Q: The target is a STAS domain-containing protein, with this sequence: MTSHPFDQNMDQAIESTTFGDVSIVGFQTGSLLDESLVRALESTALNAAVTVDRPKLIVDFEGVVHLTSAALGALLTIRREVEGRQGILILASLSPAIDEVFDIACLRPVFAFAANRSAAIDLCQA

The starting minibinder has this sequence: SRRRAFEEYKDAGVRLFLRDVVPPGEREEAYDRLFRFLADASIADLIEFFEVAKEFSPHPEEIQNLIDGLRELERQ

Structure prediction before any mutation:
């Protein structure tokens, strides 16, 4: 999505919203999850998680095209905080390329996954 | 040597992690893939990875010793 009069500022790379008691963090299409975006993801997700007991958090990877070991580290930090508060963390909308990173890293059993945002919301309510 | 210590901690930690999250028959292939994936990982990234390994380990003290060693190398 290109920047135009009715769009958000072009420098905004992390998007967050809510659905009931579920917090959802997403990205602009084509995101590479470079160092600054990884830091923004971690900060945004942790802020959402620490505001409630038993947080329900979805990280929606729709449009993300690359994932590094630094990004996995940030997700592990987020997971530790969310699960330490007896919450739920769901990773949603992984492309096949991004999904493969979790397989290579042997982290598939460590996280919960959903095919898309809607499915992730359903998992948070089960 | 710091580099030799770093590589020894990485190797030991990766093996302990895989012991606890990968079925026995799949560990050698998983080791090759994961070790290559972590070739350029920072000490900080490895520590986060090994904090997860502690969660799955029946002997978290073994992994904590490796984390402590990595933190010492990071301070040097």
């Amino acid at each position: 999505m290109t920047s135009h009069p009715f769009d958000q500022n072009m420098d905004q790379a992390i998007e967050s919203t809510t659905f009931g008691d579920v917090s959802i963090v997403g990205f602009q299409t084509g995101s590479l999850l470079d160092e600054s975006l990884v830091r923004a993801l971690e900060s945004t997700a942790l802020n959402a998680a620490v505001t409630v007991d038993r947080p329900k958090l979805i990280v929606d990877f729709e449009g993300v095209v690359h994932l590094t070991s630094a990004a996995l580290g940030a997700l592990l930090t987020i997971r530790r905080e969310v699960e330490g508060r007896q919450g739920i963390l769901i990773l949603a909308s992984l492309s096949p390329a991004i999904d493969e990173v979790f397989d290579i890293a042997c982290l598939r059993p460590v996280f919960a996954f959903a095919a898309n945002r809607s499915a992730a919301i359903d998992l948070c309510q089960a | 040597s710091r580099r030799r210590a770093f590589e020894e901690y990485k190797d030991a930690g990766v093996r302990l992690f895989l012991r606890d999250v990968v079925p026995p028959g799949e560990r050698e292939e998983a080791y090759d893939r994961l070790f290559r994936f972590l070739a350029d990982a920072s000490i900080a990234d490895l520590i986060e990875f090994f904090e997860v390994a502690k969660e799955f380990s029946p002997h978290p003290e073994e992994i904590q010793n490796l984390i402590d060693g990595l933190r010492e190398l990071e301070r040097q």

A: All structures here, and all verdicts on whether binding rises, falls or holds, are computed rather than measured.

Q: The first trial is F49->N, in the binder's third helix, where the phenylalanine rests against the target's L107. What happens?

A: The variant ranks lower than the starting design, and its placement on the target is uncertain. A small polar amide is probably a poor substitute for an aromatic ring beside a leucine.

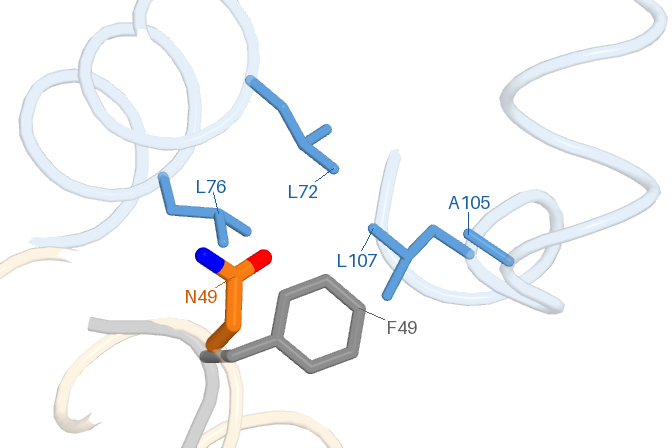
Binder mutation F49->N, with the old side chain in gray, the new one in orange, and target residues L72, L76, A105 and L107 in blue. Each close-up shows one of several predicted models, with close polar atoms joined by dashes; some don't hold up in repeat predictions, and the text doesn't count them.

Q: In the second helix, the binder's L34 contacts the target's A105. How does L34->W fare?

A: It is inferior by the score, and no reliable arrangement of the complex emerges. Tryptophan keeps the position hydrophobic, but its double ring may need more room than this spot offers.

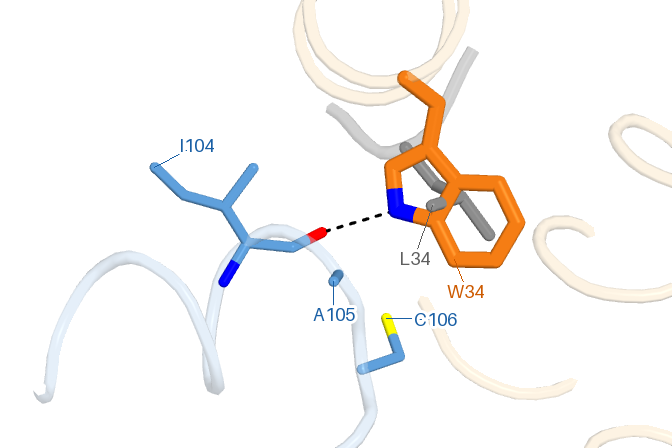
Binder mutation L34->W beside target residues I104, A105 and C106.

Q: On the same helix, F37 sits against the target's S69, L72, V101 and I104. What does F37->I do?

A: The mutation is predicted to be damaging, and the binder has no dependable docked position. A shorter, branched side chain probably cannot span this largely nonpolar patch as the phenyl ring does.

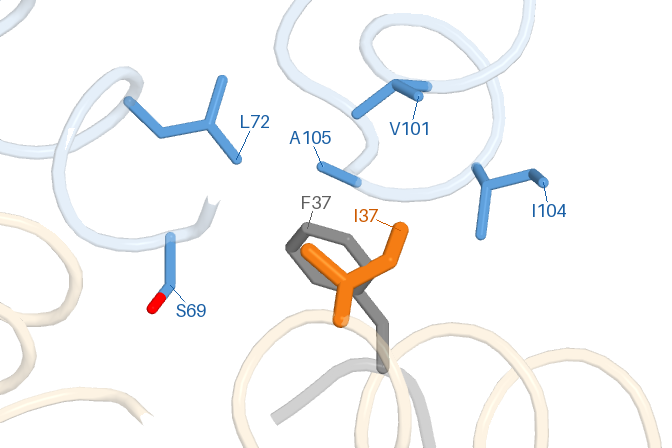
Binder mutation F37->I with target residues S69, L72, V101, I104 and A105.

Q: What about L34->I, which swaps the leucine on the target's A105 for its isomer?

A: It ranks below the starting design, with no trustworthy model of its contacts. Isoleucine matches leucine in size but branches closer to the backbone. Together with the tryptophan result, this suggests that the position depends on shape as well as hydrophobicity.

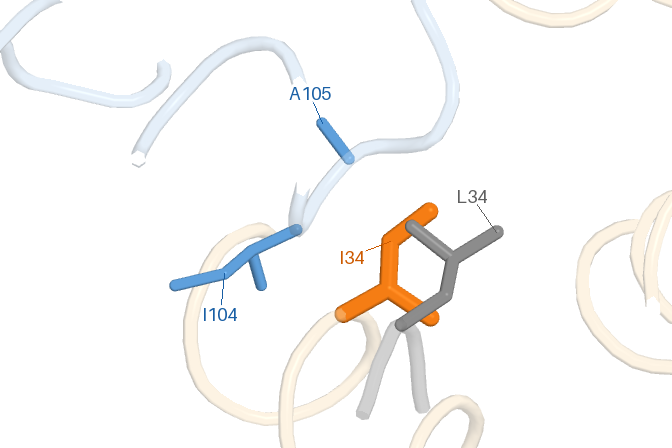
Binder mutation L34->I next to target residues I104 and A105.

Q: F37->H puts a different ring where the phenylalanine meets the target's S69, L72, V101 and I104. How does it compare?

A: It is inferior to the start by the score, and how it would dock is unclear. Histidine is smaller and more polar, so burying it against leucine and valine is likely to be less favorable.

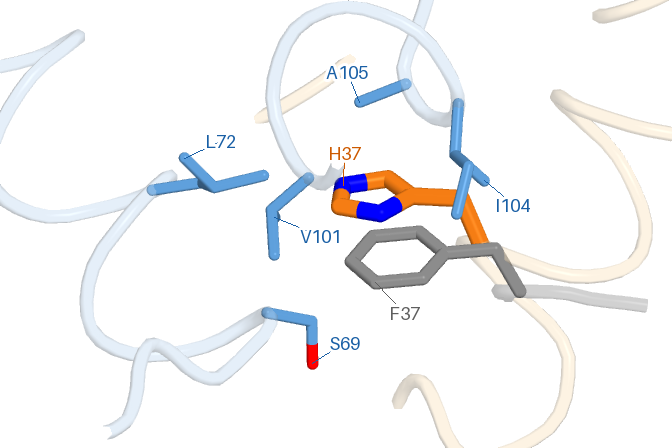
The F37->H variant overlaid on the earlier design's pose, with target residues S69, L72, V101, I104 and A105.

Q: In the binder's first helix, L18 touches the target's C106. What comes of L18->A?

A: It is predicted to be tolerated, ranking about level with the starting design, which remains the current lead. The alanine makes no consistent contact, while the binder's L34 picks up the target's C106 and its F49 picks up the target's L72. These contacts may make up for the lost one.

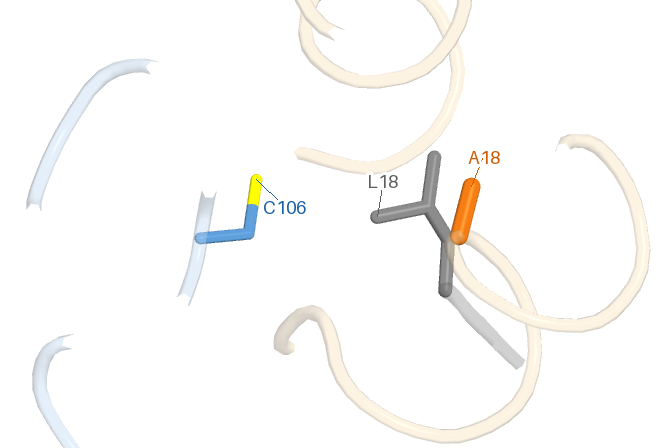
Binder mutation L18->A near target residue C106.

Q: V52, in the binder's third helix, nestles against the target's L76 and V110. What is the result of V52->Y?

A: The design ranks lower and cannot be placed on the target with confidence. Valine seems to fit a compact hydrophobic space, which a long ring tipped with a hydroxyl may overfill.

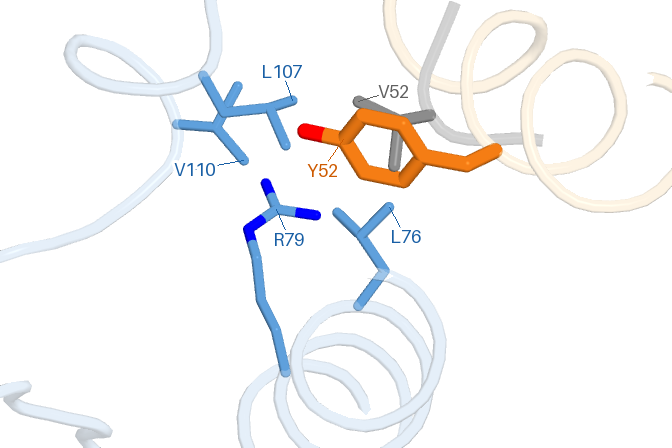
Binder mutation V52->Y among target residues L76, R79, L107 and V110.

Q: How does F37->T do, with threonine replacing the ring that covers the target's S69, L72, V101 and I104?

A: It is predicted to be damaging, leaving the bound geometry in doubt. Threonine is small and partly polar, so it presumably gives up much of the nonpolar packing that phenylalanine supplies.

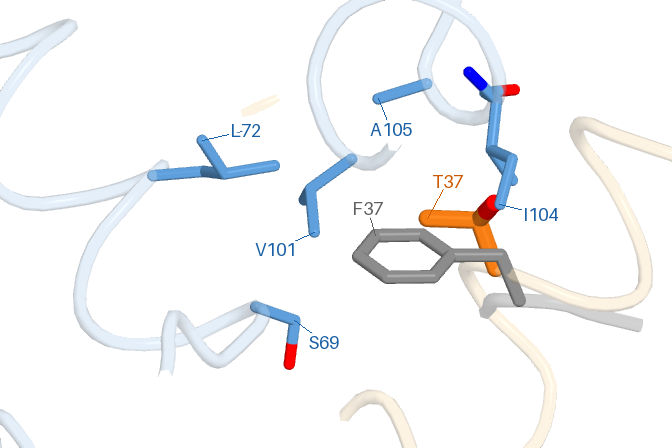
The F37->T variant superimposed on the earlier design's pose, with target residues S69, L72, V101, I104 and A105.

Q: And F37->W, which offers that same target patch a larger aromatic group?

A: By the score it is inferior to the current lead, and no convincing complex is predicted. The indole may be too bulky. With isoleucine, histidine and threonine also ranking lower, the patch appears to prefer phenylalanine's particular combination of size, flatness and low polarity.

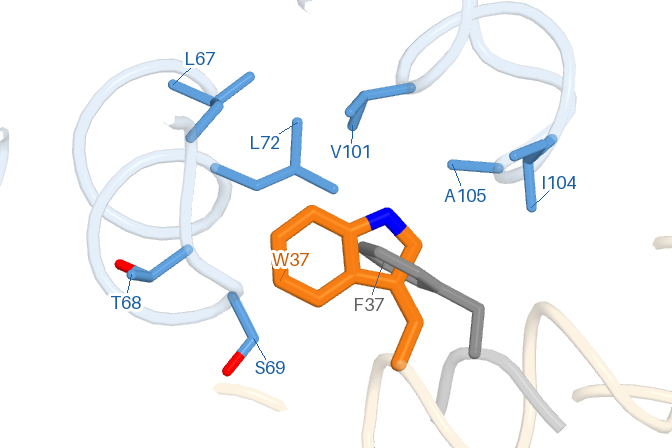
Binder mutation F37->W with target residues including T68, S69, L72, V101 and I104.

Q: R33, in the binder's second helix, forms a salt bridge with the target's D103 and leans on its I104. What follows from R33->H?

A: The variant ranks lower, and its position on the target is unresolved. Histidine is shorter than arginine and mostly uncharged at neutral pH, so it probably lacks both the reach and the charge for that salt bridge.

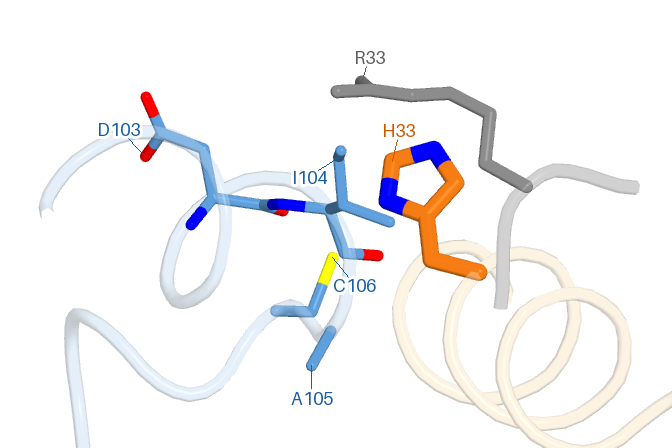
Binder mutation R33->H alongside target residues D103, I104, A105 and C106.

Q: D45, in the binder's third helix, only grazes the target's S69 and A70. How does D45->S turn out?

A: It is superior by the score and is carried forward in the current lead. The serine brushes the target's S69, A70 and G73, while elsewhere the binder's V21 gains contact with the target's C106. Such light contacts do not clearly explain the gain, though a small neutral residue may be easier than a carboxylate to bring near this uncharged surface.

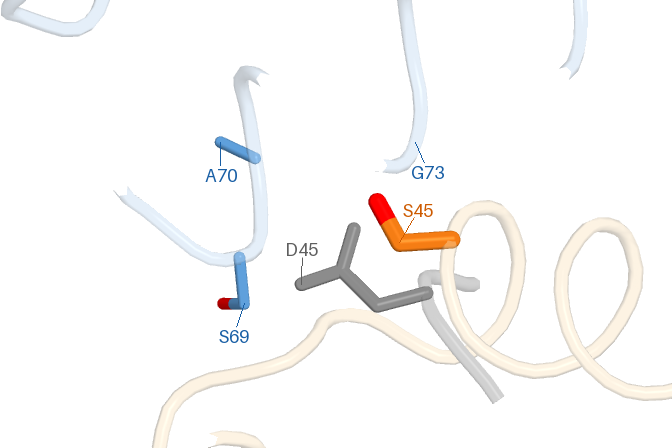
Binder mutation D45->S beside target residues S69, A70 and G73.

Q: The binder's A41 lies in a loop, in faint contact with the target's S69. What does A41->G do to the current lead?

A: It is predicted to be severely damaging, with no well-defined docking. So slight a contact hardly accounts for the drop. Glycine may instead loosen the loop connecting the second and third helices, both of which face the target.

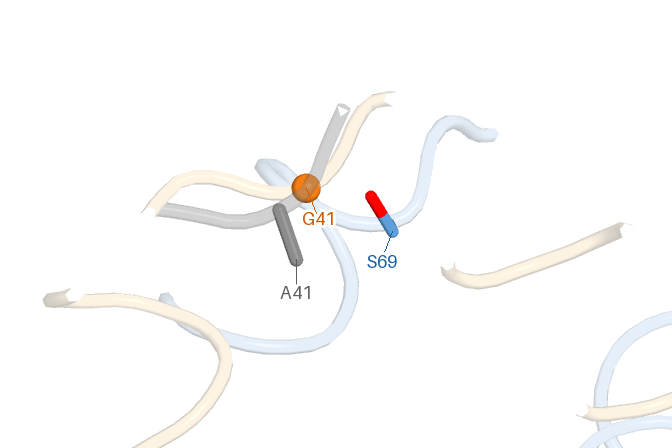
Binder mutation A41->G near target residue S69.

Q: What about V52->W, at the valine that meets the target's L76 and V110?

A: It ranks far below the current lead, and the modelled complex is unreliable. As with tyrosine, the likely trouble is bulk: a large ring here could hold the third helix away from the target.

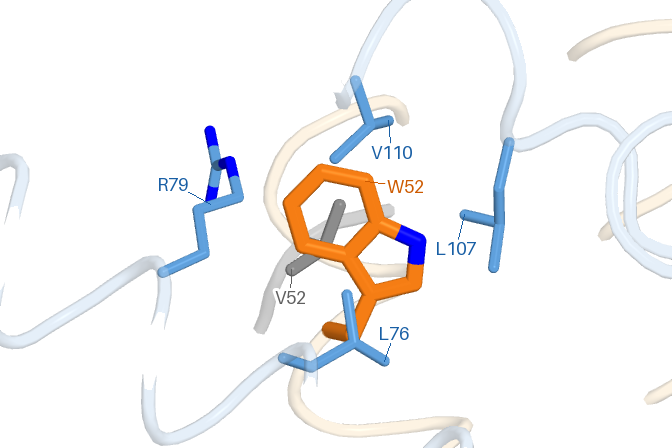
Binder mutation V52->W with target residues L76, R79, L107 and V110.

Q: In the current lead, V21 of the first helix lies against the target's C106. How is V21->D judged?

A: It is far inferior by the score, and the binder finds no clear placement. Pressing a carboxylate against a fairly nonpolar cysteine would probably strip water from the charge with little in return. Aspartate is also a poor helix former.

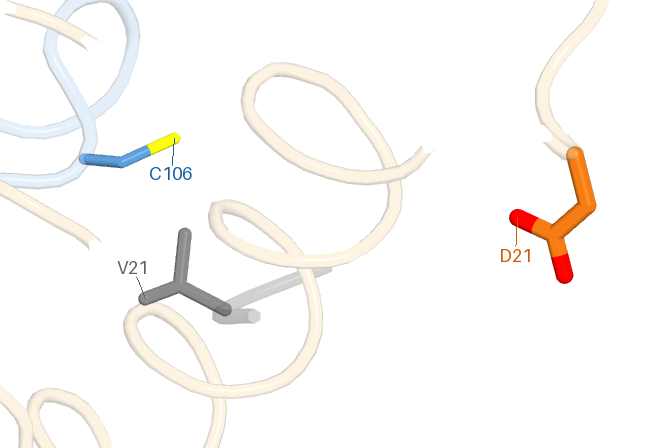
The V21->D variant laid over the earlier design's pose, with target residue C106.

Q: E48, in the binder's third helix, makes a salt bridge with the target's R80. What is the effect of E48->D?

A: The design ranks much lower, and its interface cannot be modelled with any certainty. Aspartate keeps the charge but is one methylene shorter, so it may reach the arginine poorly. It could also make the helix less stable.

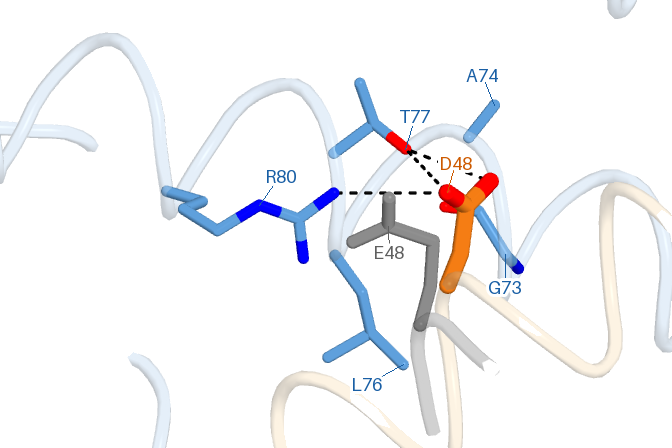
Binder mutation E48->D among target residues G73, A74, L76, T77 and R80.

Q: Further along that helix, E55 pairs with the target's R79. How does E55->D compare?

A: It is predicted to be damaging. The aspartate keeps no stable contact with the target, although the binder's F49 gains one with the target's A105. The lost salt bridge suggests that the charge needs glutamate's length to reach its partner.

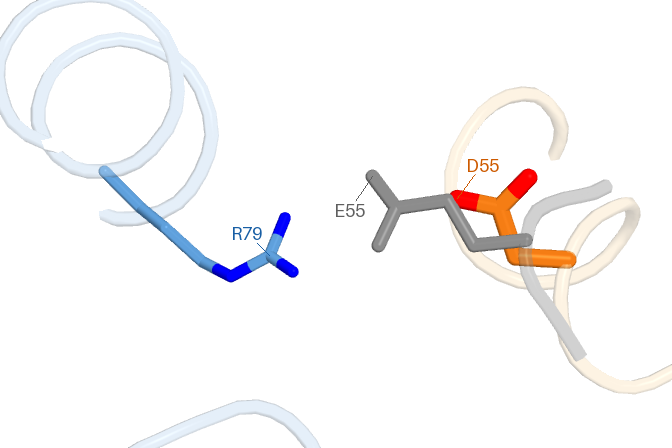
Binder mutation E55->D beside target residue R79.

Q: E48->R reverses the charge of the glutamate paired with the target's R80. Where does that rank?

A: It ranks lower than the current lead. The arginine forms a salt bridge with the target's E42, and it both rests on the target's G73 and hydrogen-bonds to that residue's backbone. These contacts apparently do not repay the loss of the original pairing, perhaps because a positive charge now sits near the target's R80.

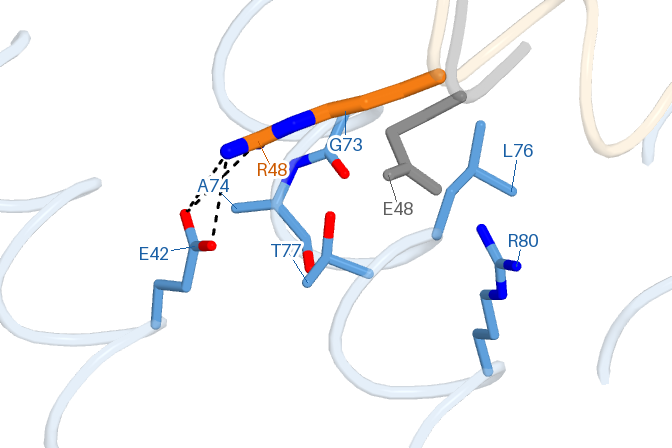
Binder mutation E48->R with target residues including E42, G73, T77 and R80.

Q: F56, also in the binder's third helix, contacts the target's V110. What happens with F56->M?

A: The mutation is predicted to be strongly advantageous and joins D45->S in the current lead. Methionine touches the same V110, so the contacts alone do not explain the gain. Its flexible chain may adapt to this target loop more easily than a rigid ring.

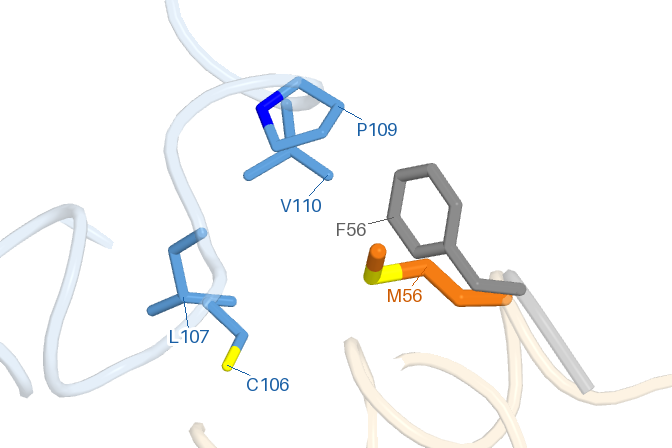
Binder mutation F56->M next to target residues C106, L107, P109 and V110.

Q: Which design is best overall?

A: The one carrying D45->S/F56->M, which ranks far higher than the start and has a confidently predicted interface. Its sequence is: SRRRAFEEYKDAGVRLFLRDVVPPGEREEAYDRLFRFLADASIASLIEFFEVAKEMSPHPEEIQNLIDGLRELERQ

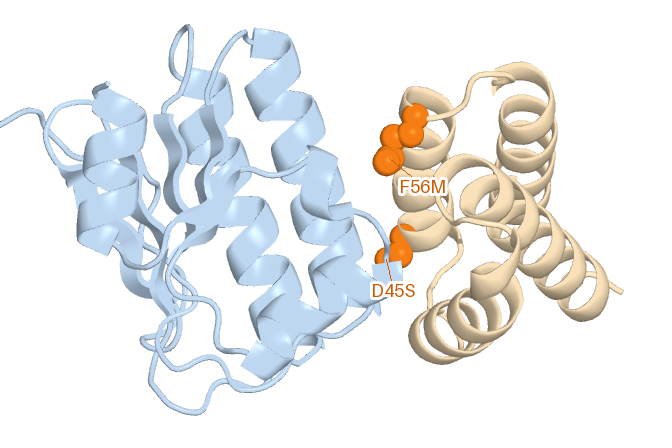
The whole final complex, with the target in pale blue, the binder in pale orange and the side chains introduced by D45->S/F56->M as orange spheres.

Q: What does this target want from a binder?

A: The predictions favor a closely fitted hydrophobic center. In the binder's second helix, that means phenylalanine at 37, against the target's T68, S69, L72 and V101, and leucine at 34, against its I104 and A105. In the third helix, F49, a compact V52 and a flexible M56 together cover the target's L76, L107 and V110. From the first helix, F17 and V21 meet the target's C106, whereas the binder's L18 appears dispensable, at least in the starting design.

Around that center, they favor long charged side chains: glutamates at 48 and 55 for the target's R80 and R79, and arginine at 33, which pairs with the target's D103 at the start and its E100 in the final design. Near the target's S69, serine is preferred to aspartate at binder position 45, and alanine to glycine at 41.

The predictions argue against large rings at 52, asparagine at 49, aspartate at 21, shortening either glutamate or reversing the charge at 48. At 34 and 37, even the hydrophobic replacements tried rank lower, so the shape of a side chain seems to matter along with its chemistry.